The target is small ribosomal subunit protein uS17 from Acaryochloris marina.

Target sequence: MAIKERIGVVVSDKMDKTVVVAVSNRVPHKKYGKIVGQTRRYKAHDEENACHVGDRVRIRESRPLSRTKRWAVTDVLVAANRP

Starting nanobody, numbered sequentially along the chain: QVQLVESGGGLVQPGGSLRLSCAASGFPFDRYIMNWVRQPPGKGLEWVSAITAKEGKTYYADSVEGRFTIIRDNDKKMVYLQMTSLKTEDTAVYYCARVFAGLLRDFRKRAYPEGQGTQVTVSS

A model of the two together, with the target as the first chain:
């Protein structure tokens, strides 16, 4: 089985060593056939608190790090603009 | 485009010194642990050294500790490996590798080459 990966945007960095990443999927609308977005939120581990809100990141499925944390950030693909 | 470009390799006699350079671009360099790994002739990859993103803490494989020094310059987005007291066993292609700082405890296992490397040959 391949390890699952997701790409999303950090929407919360308020927790120690943990970020919340919003991952959007595009699916056809059943009634109209056009593409619509669905968004899921994942808690992901960030050992050095190196992610910031707005960053586009890759997360990878990992061993459970806590009861609700089964993902880890593996890359920052695009850093949010910050002064 | 993530790019890691290694340079500074060459032919040197045992006991000699070389300084390797790695130019990085296309990623937020200051959020990554930077590593050197090497591939000796006919062998697999061997982790050599690492330097952390924020505090600049350094780590070395036992085989090179005391002889090699890893240095980073975040302003220039450069990593260096200063090698001294070189031995024939240090002959290898040397690569730099990046690991996101959030993976601090796993960085040795995740440091994979992304560039073409630079050849170091230690021979009489």
């Amino acid at each position: 089985m391949a390890i699952k990966e997701r790409i999303g945007v950090v929407v919360s960095d308020k927790m120690d060593k943990t970020v919340v990443v919003a991952v959007s999927n595009r699916v056809p609308h059943k009634k109209y056939g056009k593409i619509v977005g669905q968004t899921r939120r994942y808690k992901a581990h960030d050992e050095e608190n190196a992610c910031h809100v707005g960053d586009r990141v890759r997360i990878r499925e990992s061993r459970p790090l806590s009861r609700t944390k089964r993902w880890a950030v593996t890359d920052v693909l695009v850093a949010a603009n910050r002064p | 485009q993530v790019q890691l470009v290694e340079s500074g390799g060459g032919l040197v006699q045992p006991g000699g010194s070389l300084r390797l350079s790695c130019a990085a671009s296309g990623f937020p360099f200051d959020r990554y642990i930077m590593n050197w790994v090497r591939q000796p002739p006919g062998k697999g990859l061997e982790w050599v050294s690492a330097i952390t993103a924020k505090e600049g803490k350094t780590y070395y494989a036992d085989s090179v500790e005391g002889r090699f020094t890893i240095i980073r310059d975040n302003d220039k987005k450069m990593v260096y490996l200063q090698m001294t007291s070189l031995k024939t066993e240090d002959t290898a292609v040397y690569y730099c590798a990046r690991v996101f700082a959030g993976l601090l405890r796993d960085f040795r296992k995740r440091a994979y080459p992304e560039g073409q490397g630079t050849q170091v040959t230690v021979s009489s």

All structures, and the effect of every mutation on binding, are computed rather than measured.

## Mutant 1: F100→T, G102→N, L104→D

With F100→T, G102→N and L104→D, the nanobody ranks worse than the starting design, which is the first template. In that template, F100 lies against target D46, A50, C51 and V73 through V76, G102 forms a backbone-to-backbone hydrogen bond with target E47, and L104 rests on target E48. The mutant has no reliable pose, so its contacts are unknown. Losing the aromatic ring and placing an aspartate beside a glutamate could both contribute.

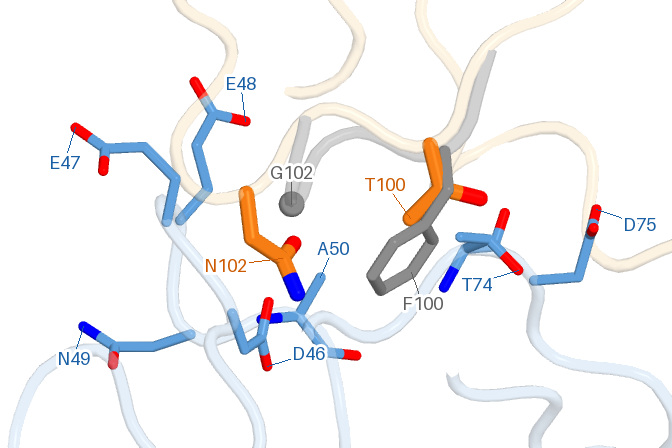
F100→T and G102→N overlaid on the template's pose, with old side chains gray, new ones orange, and target residues including E47, E48 and T74 blue. Each close-up shows one of several predicted models, with close polar atoms joined by dashes; some don't hold up in repeat predictions, and the text doesn't count them.

## Mutant 2: R105→L

Predicted affinity rises with R105→L. The arginine forms a salt bridge with target E47, whereas the leucine packs against that residue. The charge pair is apparently dispensable, although these contacts alone do not explain the gain. This mutant becomes the template.

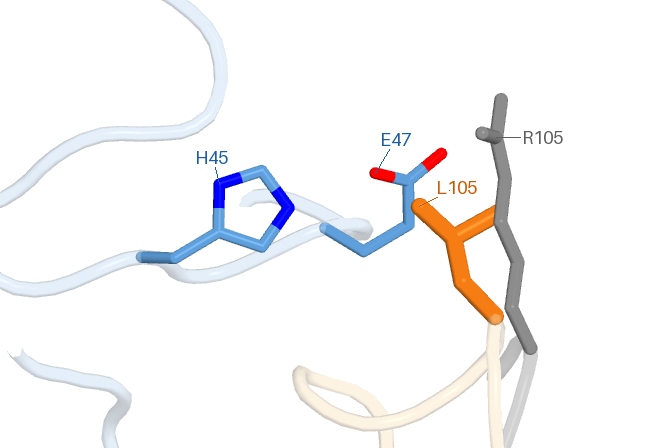
R105→L beside target H45 and E47.

## Mutant 3: R110→W

R110→W gives a predicted gain. Binder R110 sits near target R60, bringing positive charges together, while the tryptophan lies against target R60 and T74. The mutation probably both relieves repulsion and supplies a broad ring for packing. W110 joins L105 in the template.

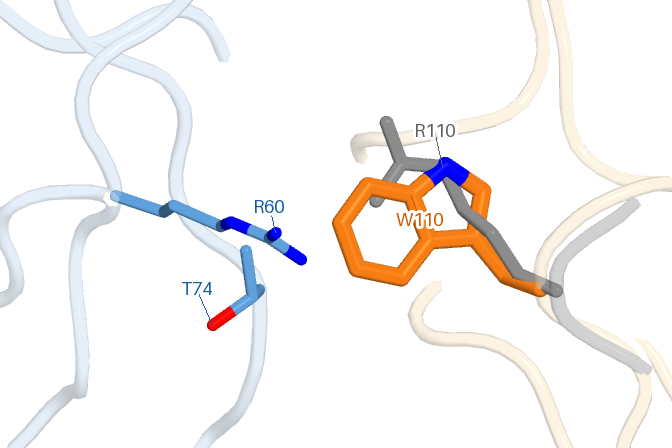
R110→W with target R60 and T74.

## Mutant 4: A101→T

A101→T leaves predicted binding about the same. The alanine's packing against target E48 gives way to a hydrogen bond from the threonine. Binder K54 also settles against target E48 and hydrogen-bonds to its backbone. These new contacts bring no clear benefit, perhaps because polar groups must shed water to form them, and the template keeps A101.

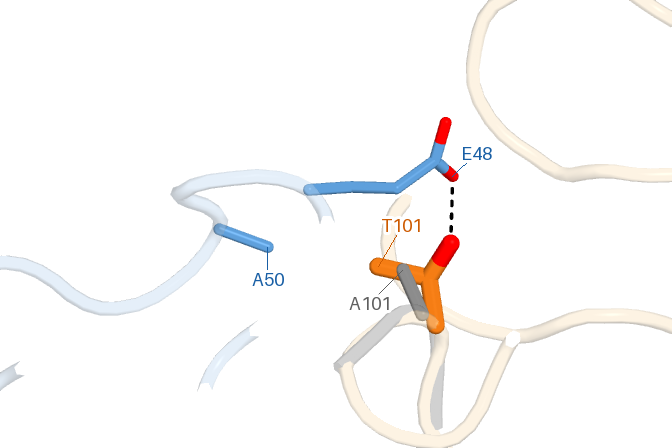
A101→T near target E48 and A50.

## Mutant 5: A101→L

Predicted affinity falls sharply with A101→L. The alanine fits against target E48, but the leucine mutant cannot be placed on the target with confidence. Since threonine is tolerated, the likely problem is too little room for a longer side chain.

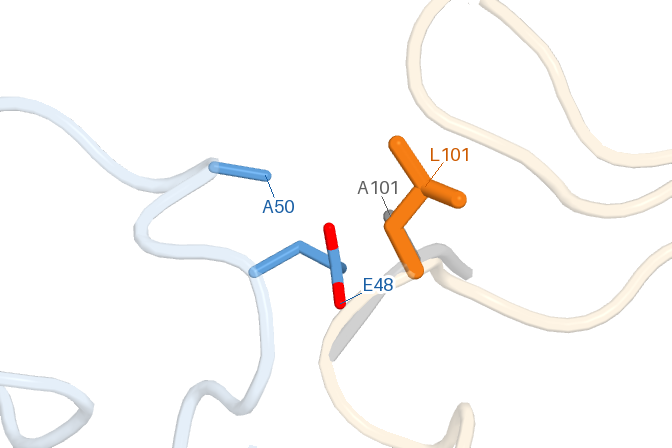
A101→L near target E48 and A50.

## Mutant 6: T52→H

The T52→H mutant ranks far lower than the template. Binder T52 only grazes target E48, yet with histidine the binding pose becomes uncertain. So slight a contact does not explain the loss, though the ring may crowd the neighbouring binder loops.

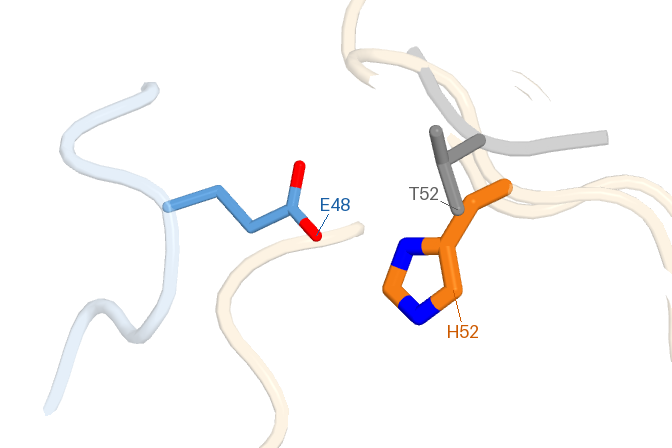
T52→H with target E48.

## Mutant 7: Y32→N, R98→N, L103→N

Together, Y32→N, R98→N and L103→N cause a large predicted loss. In the template, Y32 hydrogen-bonds to target D75 and the backbone of target V76, R98 forms a salt bridge with target D75, and L103 leans on target T74. No dependable complex emerges for the mutant. Short, neutral asparagines probably cannot keep this hold on the target strand, but the loss cannot be apportioned among them.

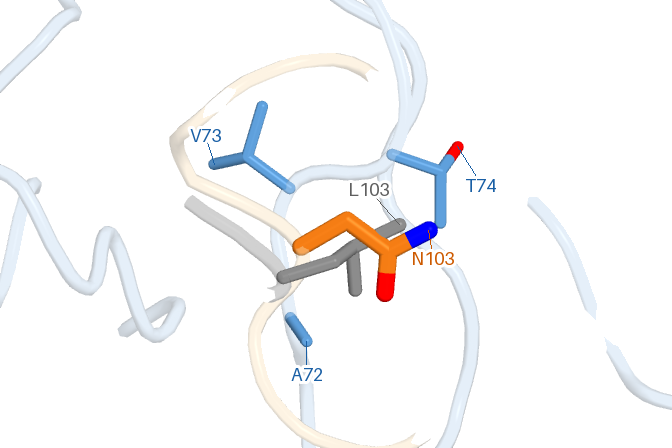
L103→N beside target A72, V73 and T74.

## Mutant 8: K54→S, L104→E, W110→R

Predicted binding is much weaker with K54→S, L104→E and W110→R. Beforehand, K54 brushes target E48, L104 packs against target E47 and E48, and W110 covers target R60 and T74. The mutant's own contacts are unresolved. In the template's pose, E104 would face acidic residues and R110 would again approach target R60, so charge repulsion is a plausible cause.

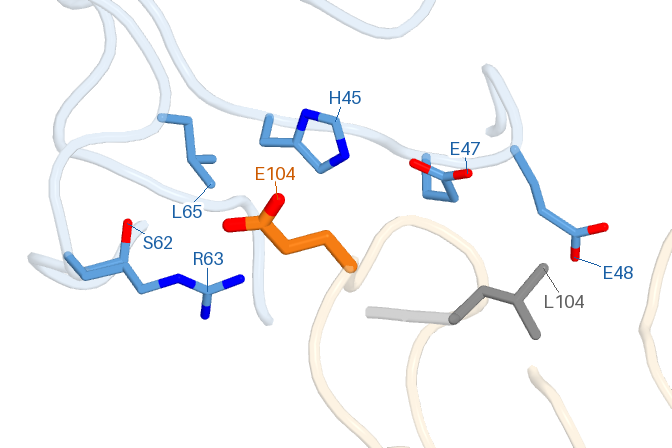
L104→E overlaid on the template's pose, among target residues including H45, E47 and E48.

## Mutant 9: A101→R

A101→R ranks far worse. An arginine could in principle pair with target E48, which the alanine touches, but no well-defined pose results. Read alongside the leucine mutant, this suggests that size matters more than complementary charge at binder position 101.

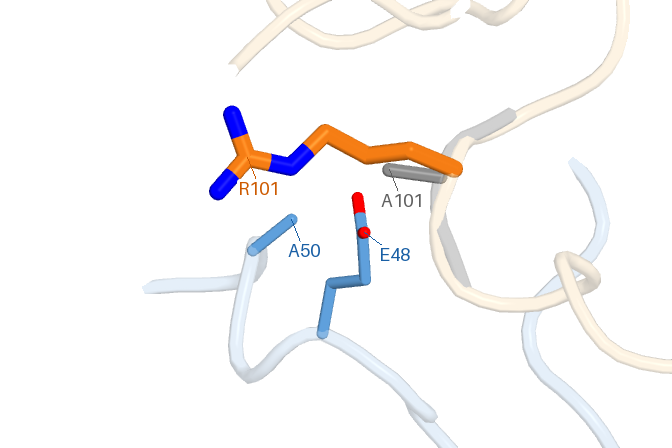
A101→R near target E48 and A50.

## Mutant 10: Y32→H

With Y32→H, predicted affinity falls steeply. The tyrosine hydrogen-bonds to target D75 and the backbone of target V76, whereas the histidine mutant has no trustworthy placement. Histidine is also aromatic and polar, but it is shorter and probably cannot reach the same partners.

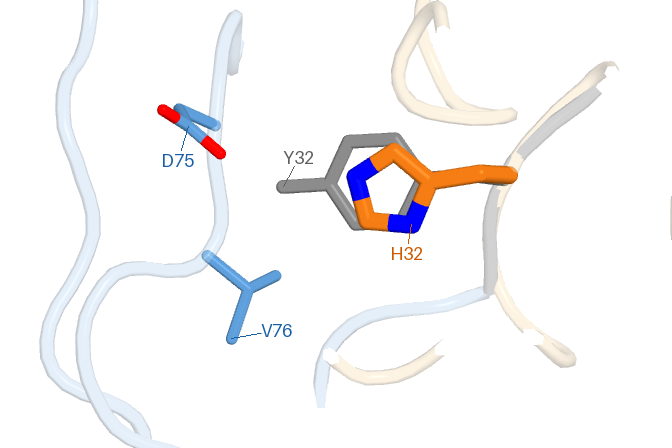
Y32→H with target D75 and V76.

## Mutant 11: R31→I, A101→T, L105→I

The combination of R31→I, A101→T and L105→I ranks higher than the template. Binder R31 touches target A50, hydrogen-bonds to its backbone and forms a salt bridge with target D55. Isoleucine gives up the polar bonds and nestles against target A50 and V76. Binder T101 hydrogen-bonds to target E48, and I105 keeps the leucine's contact with target E47.

Because A101→T alone is neutral and L105→I is conservative, hydrophobic packing by I31 is a possible source of the gain, but no mutant isolates it. All three mutations enter the template.

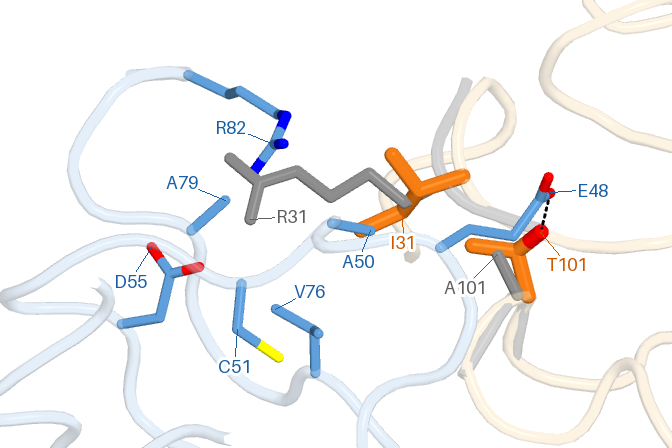
R31→I and A101→T among target residues including E48, A50, D55 and V76.

## Mutant 12: W110→R

The reversion W110→R produces a large predicted loss. It removes the ring that lies on target R60 and T74, and the nanobody no longer adopts a convincing pose. This single change agrees with mutant 3: the surface around target R60 appears to suit a neutral aromatic side chain better than another positive charge.

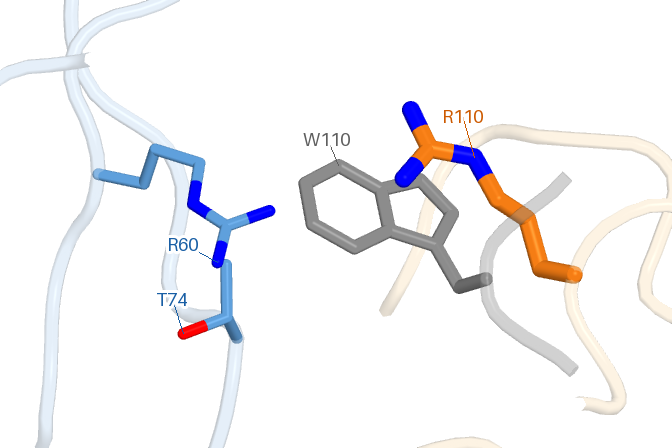
W110→R with target R60 and T74.

## Mutant 13: R98→I, G102→A, L104→D

The mutant carrying R98→I, G102→A and L104→D ranks far lower. Its pose is too uncertain to read, but each mutation has a plausible cost. Isoleucine cannot replace the salt bridge from R98 to target D75, alanine may distort the backbone where G102 bonds to target E47, and aspartate puts negative charge where L104 meets target E47 and E48.

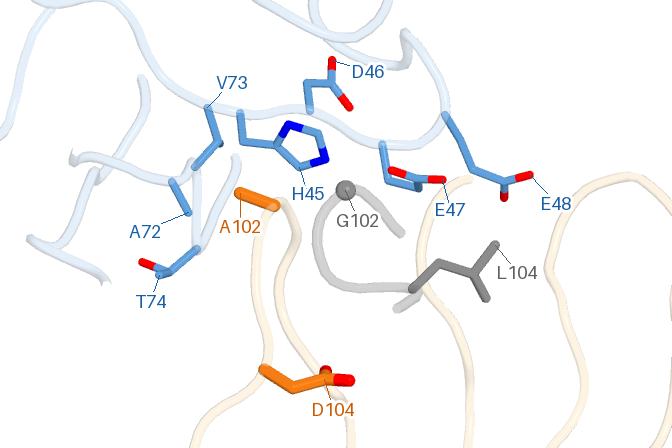
L104→D and G102→A overlaid on the template's pose, with target residues including D46, E47 and E48.

## Mutant 14: Y112→V

Predicted affinity is essentially unchanged by Y112→V. Neither side chain makes a persistent contact with the target, consistent with a position outside the interface. The template retains Y112.

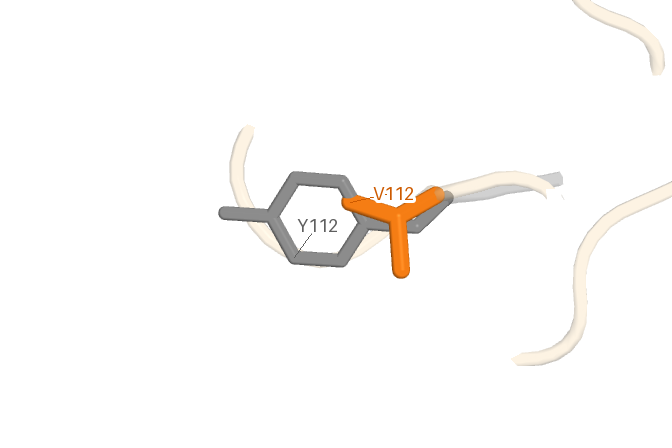
Y112→V, with no target residue close enough to be drawn.

## Mutant 15: I105→R

I105→R ranks about level with the template. The isoleucine sits against target E47, while the arginine only skims target H45, E47 and L65, without the salt bridge of the starting design. The advantage of an aliphatic residue seen in mutant 2 may therefore depend on the surrounding sequence or the particular side chain. I105 stays in the template.

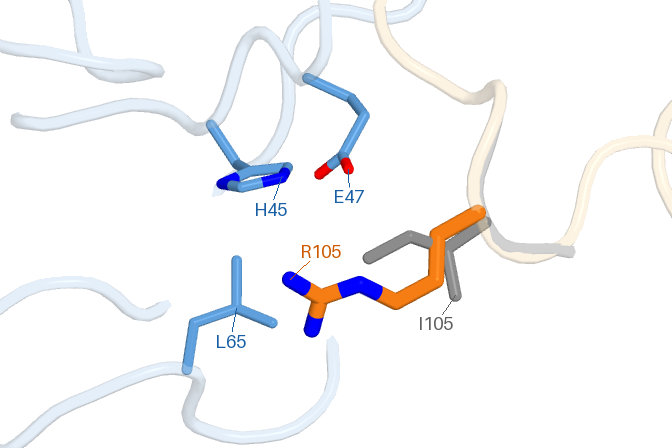
I105→R beside target H45, E47 and L65.

## Mutant 16: R98→Y

Predicted binding is far weaker with R98→Y. The salt bridge to target D75 is replaced by a glancing contact, and added packing between binder T101 and target E48 does not compensate. This single mutation suggests that the charge pair with target D75 is a major support of the interface.

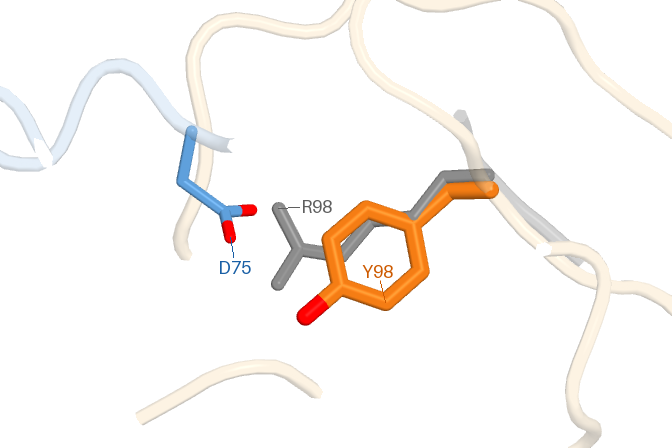
R98→Y with target D75.

## The final design and what the target favors

The best design overall is mutant 11, which differs from the start by R31→I, A101→T, R105→I and R110→W. It ranks far better than the starting nanobody, and its interface is predicted with moderate confidence.

Final sequence: QVQLVESGGGLVQPGGSLRLSCAASGFPFDIYIMNWVRQPPGKGLEWVSAITAKEGKTYYADSVEGRFTIIRDNDKKMVYLQMTSLKTEDTAVYYCARVFTGLLIDFRKWAYPEGQGTQVTVSS

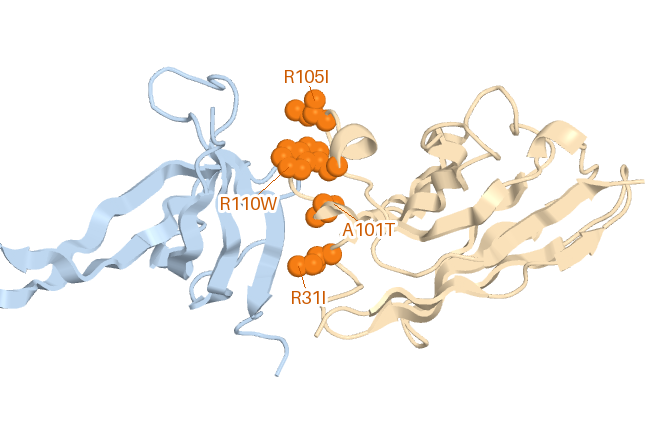
The final complex, with the target pale blue, the binder pale orange and side chains that differ from the start as orange spheres.

The predictions favor a binder that holds the target strand around D75 with specific polar bonds and surrounds them with packing. Single mutations most clearly support tyrosine at binder position 32 and arginine at 98, both directed at target D75, and tryptophan at 110 against target R60 and T74. In the model, binder F100 spans that strand and the nearby acidic loop, G102 bonds to the loop's backbone, and P28, I31, L103 and L104 add nonpolar contacts, although none of these is tested alone.

Binder position 101 favors a small residue, either alanine or threonine. Position 105 accepts leucine or isoleucine and needs no salt bridge, while 112 accepts valine as readily as tyrosine. The predictions disfavor long side chains at 101, histidine at 32 or 52, loss of the positive charge at 98, and arginine at 110. Acidic residues at 104, facing target E47 and E48, and replacements of G102 also appear best avoided, though that evidence comes only from combined mutations.